Side-chain replacements in a nanobody against a Marfavirus antirestriction protein

The nanobody covered a surface of the Marfavirus antirestriction protein built mainly from beta strands, where exposed aromatic and aliphatic side chains lay alongside acidic ones. All structures and binding effects described here were predicted by computation, and none was measured.

Target sequence: MTEEQLAELGYLGYLISHTEDGRVLIEGSSNGIDWLIEEDFGIWWVYEYTSSDTFISVDAFGVFEQAHECARNLR

Starting nanobody sequence: QLQLVESGGGLVQAGGSLRLSCTASGSTIVMGWFRQGPGKEREFVAVINTNTGNTYYVDSVKGRFTISRDNAKNTLYLQMNSLKSEDTAVYYCAAKTATLPTYWYWGKGTRVTVSS

The two are predicted to dock like this:
């Protein structure tokens, strides 16, 4: 993912961070649900928070836009 | 600390089948299989969402490999059919738990060799 793409996500109000090994983490909220998108091994992983530091796995996608659409539709 | 133990690797002729197993010592949110071929980086093969049962596969194994899980035995399986020489690798069981930070716990790996 490019710096320009990350800047666009920041404009949407998402929190952008990186793990120590450089993996991208994107956090946001949709319909009152806090979510996390993580890139790892070329796969985009979607998680839903159940507390401040616990979560469940929702789904995995080969492209970011599918993961983002999945996260935006959590209810 | 989560422990993962793989088994089922071996030597198999091209076109053949093999079933890998992995037993987890505790609760997981995602389990999956990764592999590392000779001189290559470790790559994703397949995952299963422990909560929903949803699966995701790398394109190169779709239609040939099936990931499944037996909840009662806390055991993950990878059924590998129509094996190709390109599938030769050490196969690693991997899992994530429901804690931050997210990271993969890894098994020691089981070797699969596909001969022509």
């Amino acid at each position: 993912m490019t710096e320009e793409q990350l800047a666009e996500l920041g404009y949407l109000g998402y929190l952008i961070s990186h793990t120590e090994d450089g993996r991208v983490l994107i956090e946001g909220s949709s319909n009152g649900i806090d979510w996390l998108i993580e890139e790892d091994f070329g796969i985009w992983w979607v998680y839903e928070y159940t507390s401040s530091d616990t979560f469940i796995s929702v789904d995995a996608f080969g492209v970011f836009e599918q993961a983002h659409e999945c996260a935006r539709n959590l209810r | 600390q989560l422990q993962l133990v793989e088994s089922g690797g071996g030597l198999v002729q091209a076109g053949g089948s093999l079933r890998l197993s992995c037993t987890a010592s505790g609760s997981t949110i995602v389990m999956g299989w990764f592999r590392q071929g000779p001189g290559k980086e470790r790559e994703f093969v397949a995952v299963i969402n422990t909560n929903t049962g949803n699966t995701y596969y790398v394109d190169s194994v779709k239609g040939r490999f099936t990931i499944s899980r037996d909840n009662a035995k806390n055991t993950l399986y990878l059924q590998m059919n129509s094996l190709k020489s390109e599938d030769t690798a050490v196969y690693y069981c991997a899992a994530k738990t429901a804690t931050l930070p997210t990271y993969w716990y890894w098994g020691k790996g089981t070797r699969v060799t596909v001969s022509s």

Residues are numbered sequentially along each chain, not by an antibody scheme. In the starting model, the binder's framework residues Phe34, Phe44 and Val47 rested on target Phe41, Ile43 and Trp45, respectively. Its CDR3 loop, including Lys96 and Trp104, reached target Glu38, Asp40, Tyr47 and Phe55. Each variant was made from the best design so far and compared with it.

1. The first variant had serine in place of Ile29, which had lain against target Tyr47 and Phe55. The replacement was predicted to be harmless but brought no gain, and it was not kept. Serine only grazed target Phe55 and Ser57, while binder Ala98 and Leu100 gained backbone hydrogen bonds to target Phe55 and Asp53, perhaps offsetting the lost packing.

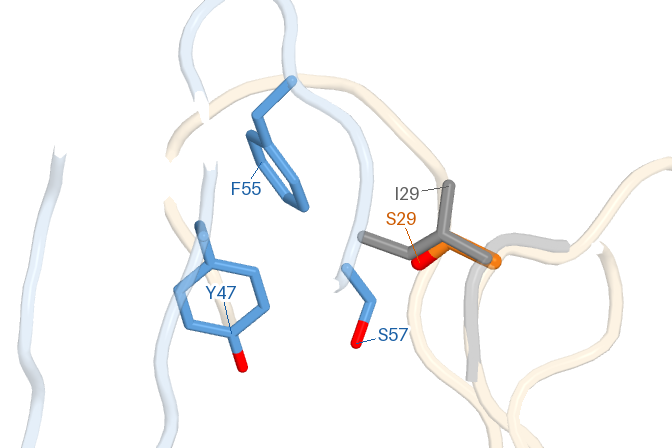
Serine (orange) in place of Ile29 (gray), with target Tyr47, Phe55 and Ser57 in blue. In every panel, a dashed line is a polar contact in that particular model; the discussion ignores those that don't recur across predictions.

2. Asparagine in place of Tyr56 came with arginine in place of Lys96. The tyrosine had touched target Ile43 and Phe61 and hydrogen-bonded to the Gly62 backbone; the lysine, near target Arg23, had formed a salt bridge with Glu38 and a hydrogen bond with Tyr47. The variant underperformed in silico. It could not be placed reliably on the target, so its contacts offered no explanation.

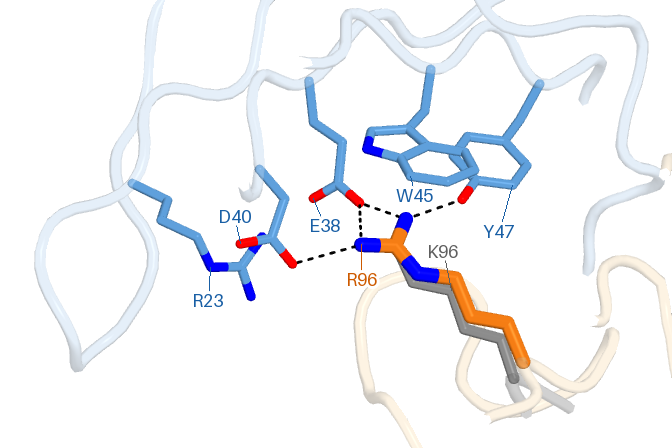
Arginine in place of Lys96, with target Arg23, Glu38, Asp40, Trp45 and Tyr47.

3. Tryptophan was tried in place of Tyr56, the neighbour of target Ile43, Phe61 and Gly62. The modelled interaction stayed about the same, and tyrosine was retained. The indole lay against target Ile43 and Gly62 without the hydrogen bond, suggesting that a large ring could do without that bond here.

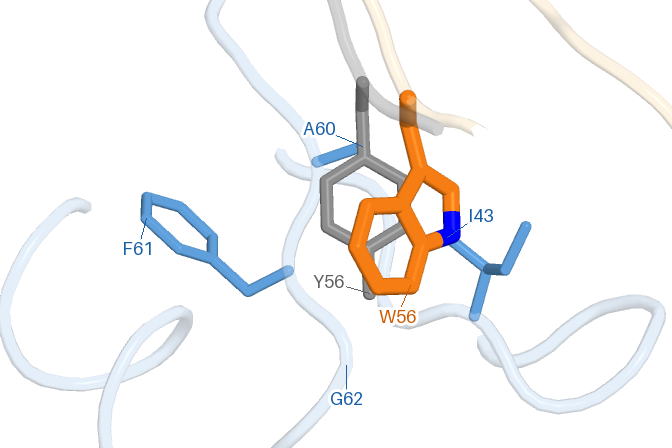
Tryptophan in place of Tyr56, with target Ile43, Ala60, Phe61 and Gly62.

4. Valine went in place of Pro101, which had made no lasting contact with the target. The modelled interaction got much stronger, and this became the best design so far. Valine settled against target Tyr47 and Phe55. Binder Ala98 gained a backbone hydrogen bond to that phenylalanine as binder Ile29 and Leu100 left it, and binder Thr102 reached target Leu25. Covering the aromatic rings from position 101 probably mattered most, since the Ala98 bond had also appeared in variant 1 without a net benefit.

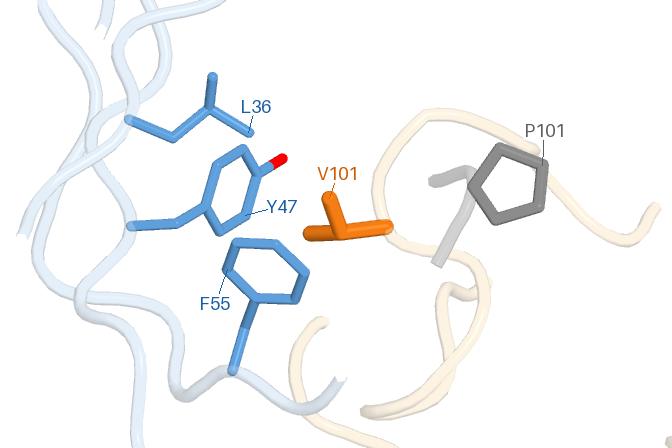
Valine in place of Pro101, with the old binder laid onto the new pose beside target Leu36, Tyr47 and Phe55.

5. Next came asparagine in place of Val30 and arginine in place of Thr99. The valine had only brushed target Ser57, and the threonine had scarcely reached target Asp53 and Thr54. The pair was predicted to be helpful, and both were carried forward. Asn30 hydrogen-bonded to target Ser57, while Arg99 formed a salt bridge with target Asp53 and leaned on Thr54. Each gave a polar target group a suitable partner, so either or both could have supplied the gain.

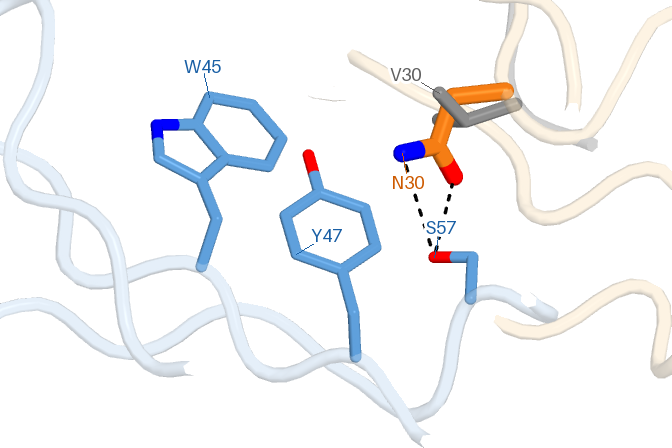
Asparagine in place of Val30, with target Trp45, Tyr47 and Ser57.

6. This variant had phenylalanine in place of Val47, a framework residue seated on target Trp45. The replacement was predicted to be harmful. The ring still touched target Trp45 and also reached Ala60, so the loss was not for want of contact; the site may simply have suited a compact side chain.

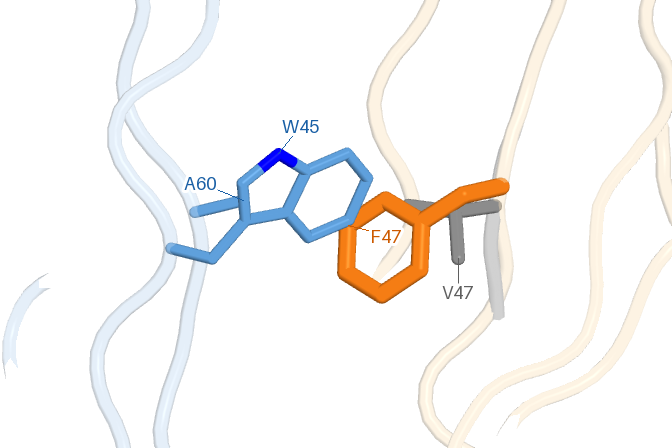
Phenylalanine in place of Val47, with target Trp45 and Ala60.

7. Serine in place of Asn49 was combined with histidine in place of Val101. The asparagine had hydrogen-bonded to the backbone of target Ser57 and Val58, and the valine had covered target Tyr47 and Phe55. In silico, the combination underperformed badly. Serine kept the bond to target Ser57 but lost that to Val58, while histidine touched target Leu36 as well as the rings. The missing bond or a polar imidazole on a hydrophobic patch could have been responsible.

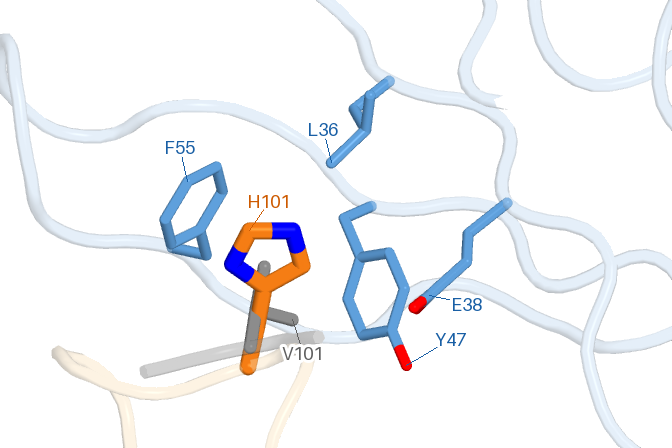
Histidine in place of Val101, with target Leu36, Glu38, Tyr47 and Phe55.

8. Glutamine went in place of Asn30, the hydrogen-bond partner of target Ser57, and valine in place of Trp104, which had bonded to target Asp40 and lain against Trp45. Together they were expected to hurt considerably. Glutamine kept the bond and added contacts with target Trp45 and Tyr47, but valine found no steady partner, and binder Asn49 lost its bonds to the target backbone. Removing the indole seemed the likelier cause, although it was not tested alone.

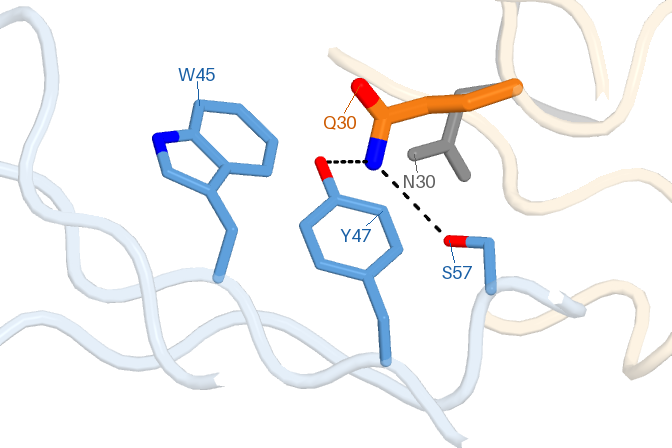
Glutamine in place of Asn30, with target Trp45, Tyr47 and Ser57.

9. Leucine in place of Ile29 accompanied arginine in place of Thr102. The isoleucine had touched target Tyr47 and Ser57; the threonine had met target Leu25 and Glu38 and bonded through its backbone to Arg23. The pair was predicted to be very damaging. No trustworthy binding arrangement emerged, so crowding or repulsion between the new arginine and target Arg23 remained only a guess.

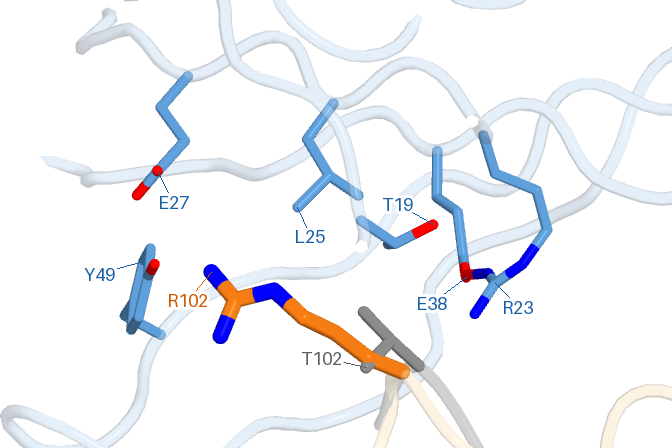
Arginine in place of Thr102, with target Thr19, Arg23, Leu25 and Glu38.

10. The next variant carried methionine in place of Val47, which had touched target Trp45, and isoleucine in place of Val101, which had touched target Tyr47 and Phe55. The modelled interaction got weaker. Both positions kept their partners, isoleucine added target Leu36, and binder Thr102 traded target Glu38 for Thr19. These contacts did not explain the loss, though a larger residue at binder position 47 had also fared poorly in variant 6.

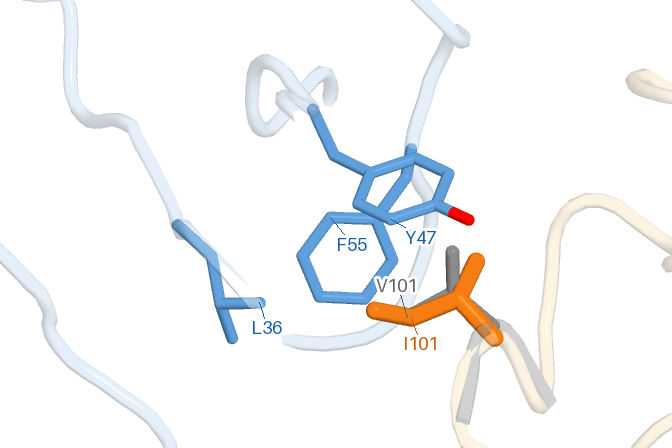
Isoleucine in place of Val101, with target Leu36, Tyr47 and Phe55.

11. Proline was put in place of Ala98, whose backbone had bonded to that of target Phe55, and lysine in place of Arg99, the partner of target Asp53 and Thr54. This variant underperformed in silico. The backbone bond, salt bridge and packing all survived, leaving no evident cause. Proline may have constrained the loop, or lysine may have paired less well with the carboxylate.

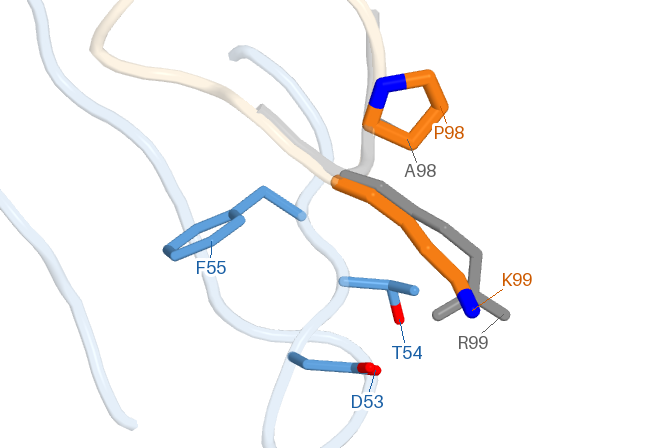
Proline in place of Ala98 and lysine in place of Arg99, with target Asp53, Thr54 and Phe55.

12. Leucine in place of Val47 was paired with glutamine in place of Arg99. The old residues had met target Trp45 and the Asp53–Thr54 loop, respectively. A much weaker modelled interaction resulted. Leucine stayed on target Trp45, but the neutral glutamine hardly reached the loop. Losing the salt bridge plausibly added to a cost of extra bulk at binder position 47.

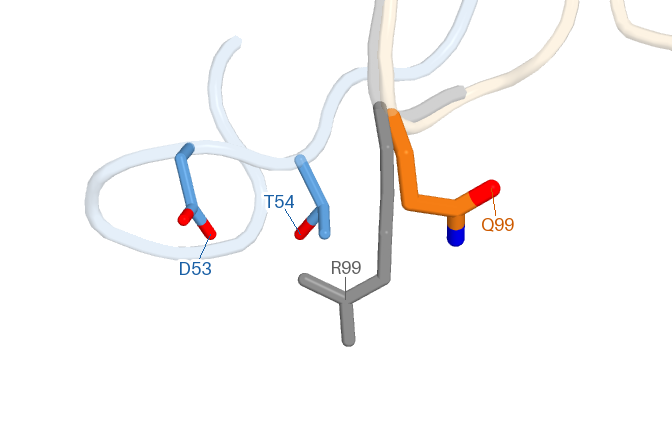
Glutamine in place of Arg99, with target Asp53 and Thr54.

13. Phenylalanine went in place of Asn49, which had touched target Ser57 and hydrogen-bonded to the backbone there and at Val58. The replacement was predicted to be advantageous and joined the best design so far. The ring gave up those bonds but spread across target Trp45 and the strand from Ser57 to Ala60, while binder Ile29, Asn30 and Lys96 gained packing of their own. Broad coverage of the sheet apparently outweighed the polar bonds.

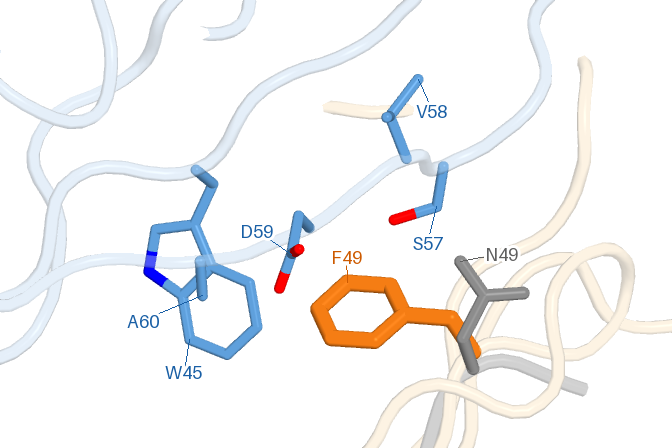
Phenylalanine in place of Asn49, with target Trp45, Ser57, Val58, Asp59 and Ala60.

14. Valine in place of Lys96 came with leucine in place of Arg99. The lysine had engaged target Glu38 and Tyr47, and the arginine target Asp53 and Thr54. These replacements were predicted to be very harmful. Valine only skimmed target Tyr47, and leucine retained just the contact with target Thr54. Leaving the acidic groups without positive partners was the likely reason, though the share of each position was unknown.

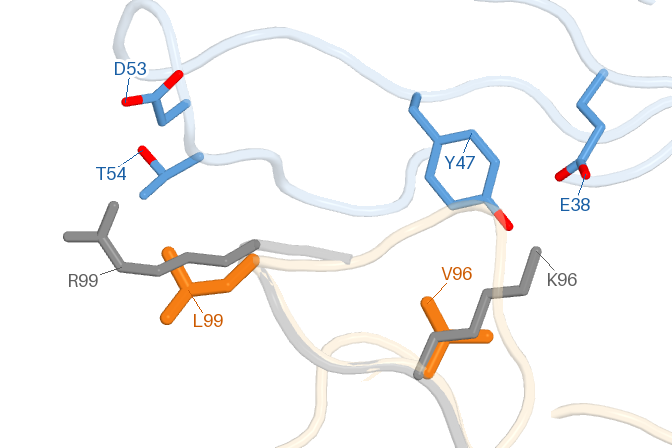
Leucine in place of Arg99 and valine in place of Lys96, with target Glu38, Tyr47, Asp53 and Thr54.

15. Leucine was tried alone in place of Ile29, which by then lay against target Tyr47, Ile56 and Ser57. The change was expected to hurt. Leucine exchanged target Tyr47 for Phe55, binder Asn30 lost its packing against target Ser57, and binder Thr102 moved from target Thr19 and Leu25 to Glu38. Since serine had been tolerated in the starting design, the trouble may have been leucine's shape unsettling other contacts more than a strict need for isoleucine.

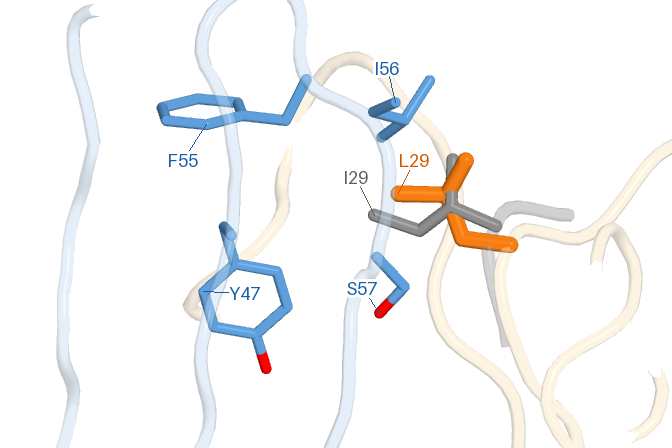
Leucine in place of Ile29, with target Tyr47, Phe55, Ile56 and Ser57.

16. Isoleucine was tried alone in place of Val101, which covered target Tyr47 and Phe55. It was predicted to be tolerated, with no real gain, so valine stayed. Isoleucine kept those contacts and extended to target Leu36, suggesting that covering the rings was enough. The result also pointed to methionine as the problem in variant 10, although that design had lacked the binder's Phe49.

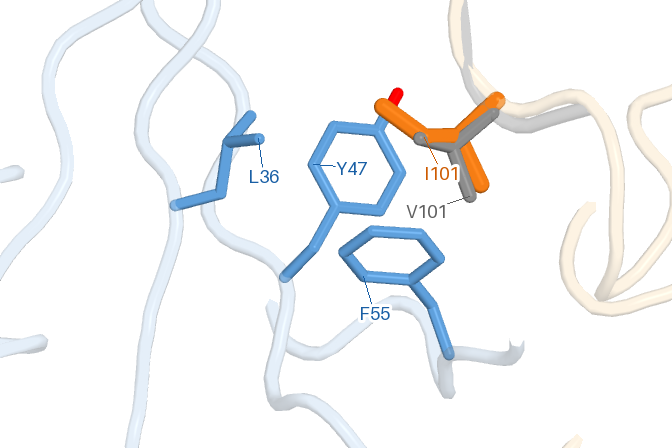
Isoleucine in place of Val101, beside target Leu36, Tyr47 and Phe55.

17. Isoleucine in place of Tyr56 was combined with aspartate in place of Trp104. The tyrosine had contacted target Ile43 and Ala60 through Gly62, and the tryptophan target Asp40 and Trp45. The modelled interaction got far weaker. Isoleucine held on to target Ala60 and Phe61, aspartate made no stable contact, and the nanobody shifted, its Ile29 losing its packing. As in variant 8, suspicion fell on the missing indole, here perhaps compounded by an acid near target Asp40, but the loss of tyrosine could also have contributed.

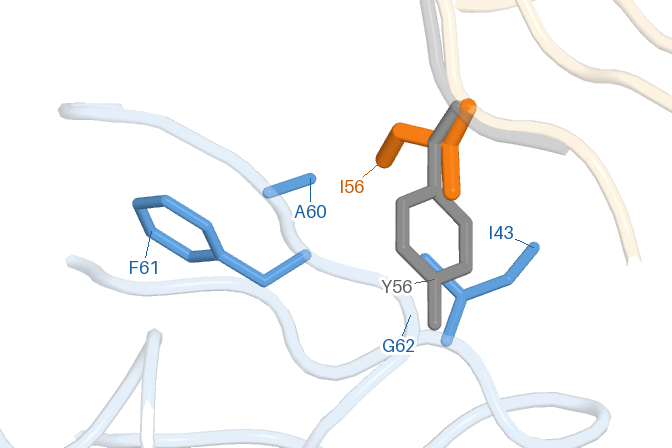
Isoleucine in place of Tyr56, with the old binder laid onto the new pose beside target Ile43, Ala60, Phe61 and Gly62.

18. Serine went in place of Ala98, the backbone partner of target Phe55, and proline in place of Val101, which sat on target Tyr47 and Phe55. The variant performed about equally in silico and was not adopted. Serine preserved the backbone bond. Unlike in the starting design, proline lay against both rings, and its backbone hydrogen-bonded to target Tyr47. Occupying this patch thus seemed to matter more than valine itself, with the serine or the earlier replacements perhaps helping to seat the loop.

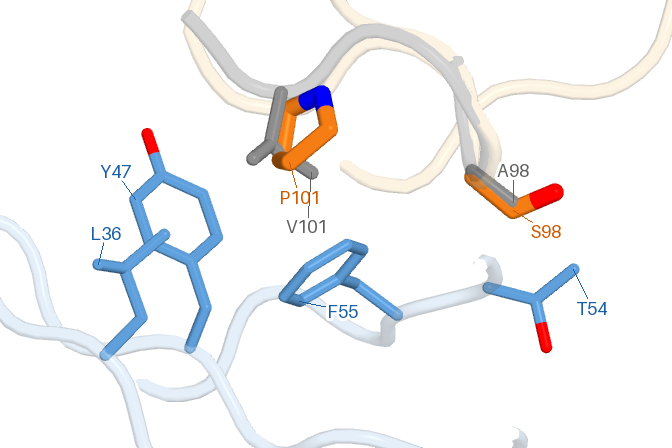
Proline in place of Val101 and serine in place of Ala98, with target Leu36, Tyr47, Thr54 and Phe55.

The best design overall was variant 13, with asparagine in place of Val30, phenylalanine in place of Asn49, arginine in place of Thr99 and valine in place of Pro101. It far outperformed the starting nanobody in silico, and its interface was predicted with confidence.

Final nanobody sequence: QLQLVESGGGLVQAGGSLRLSCTASGSTINMGWFRQGPGKEREFVAVIFTNTGNTYYVDSVKGRFTISRDNAKNTLYLQMNSLKSEDTAVYYCAAKTARLVTYWYWGKGTRVTVSS

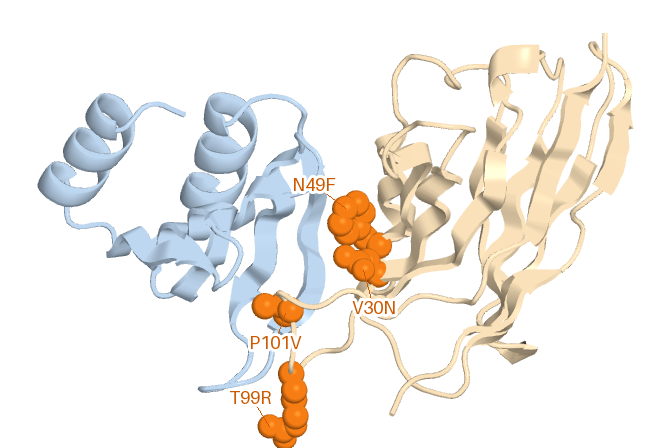
The whole final complex, with the target in pale blue, the binder in pale orange and the side chains that differ from the start as orange spheres.

The predictions favored a binder that covered the target's exposed aromatic rings. That meant a compact nonpolar residue at binder position 101 seated on target Tyr47 and Phe55, phenylalanine at 49 across target Trp45 and the adjoining strand, and valine at 47. Binder position 56 accepted either tyrosine or tryptophan against target Ile43. Binder Phe34, Phe44 and Trp106 also lay in the interface but were never varied.

Around this core, the favored designs matched the target's polar groups: Lys96 with target Glu38, Arg99 with target Asp53, Trp104 with target Asp40, Asn30 with target Ser57, and the backbone of residue 98 with that of target Phe55. The evidence for these came from paired replacements, so their individual weights remained uncertain. The predictions argued against extra bulk at binder position 47 and leucine at 29 and, with the same caution about pairs, against removing the positive charges at 96 and 99, losing the indole at 104, or putting arginine at 102.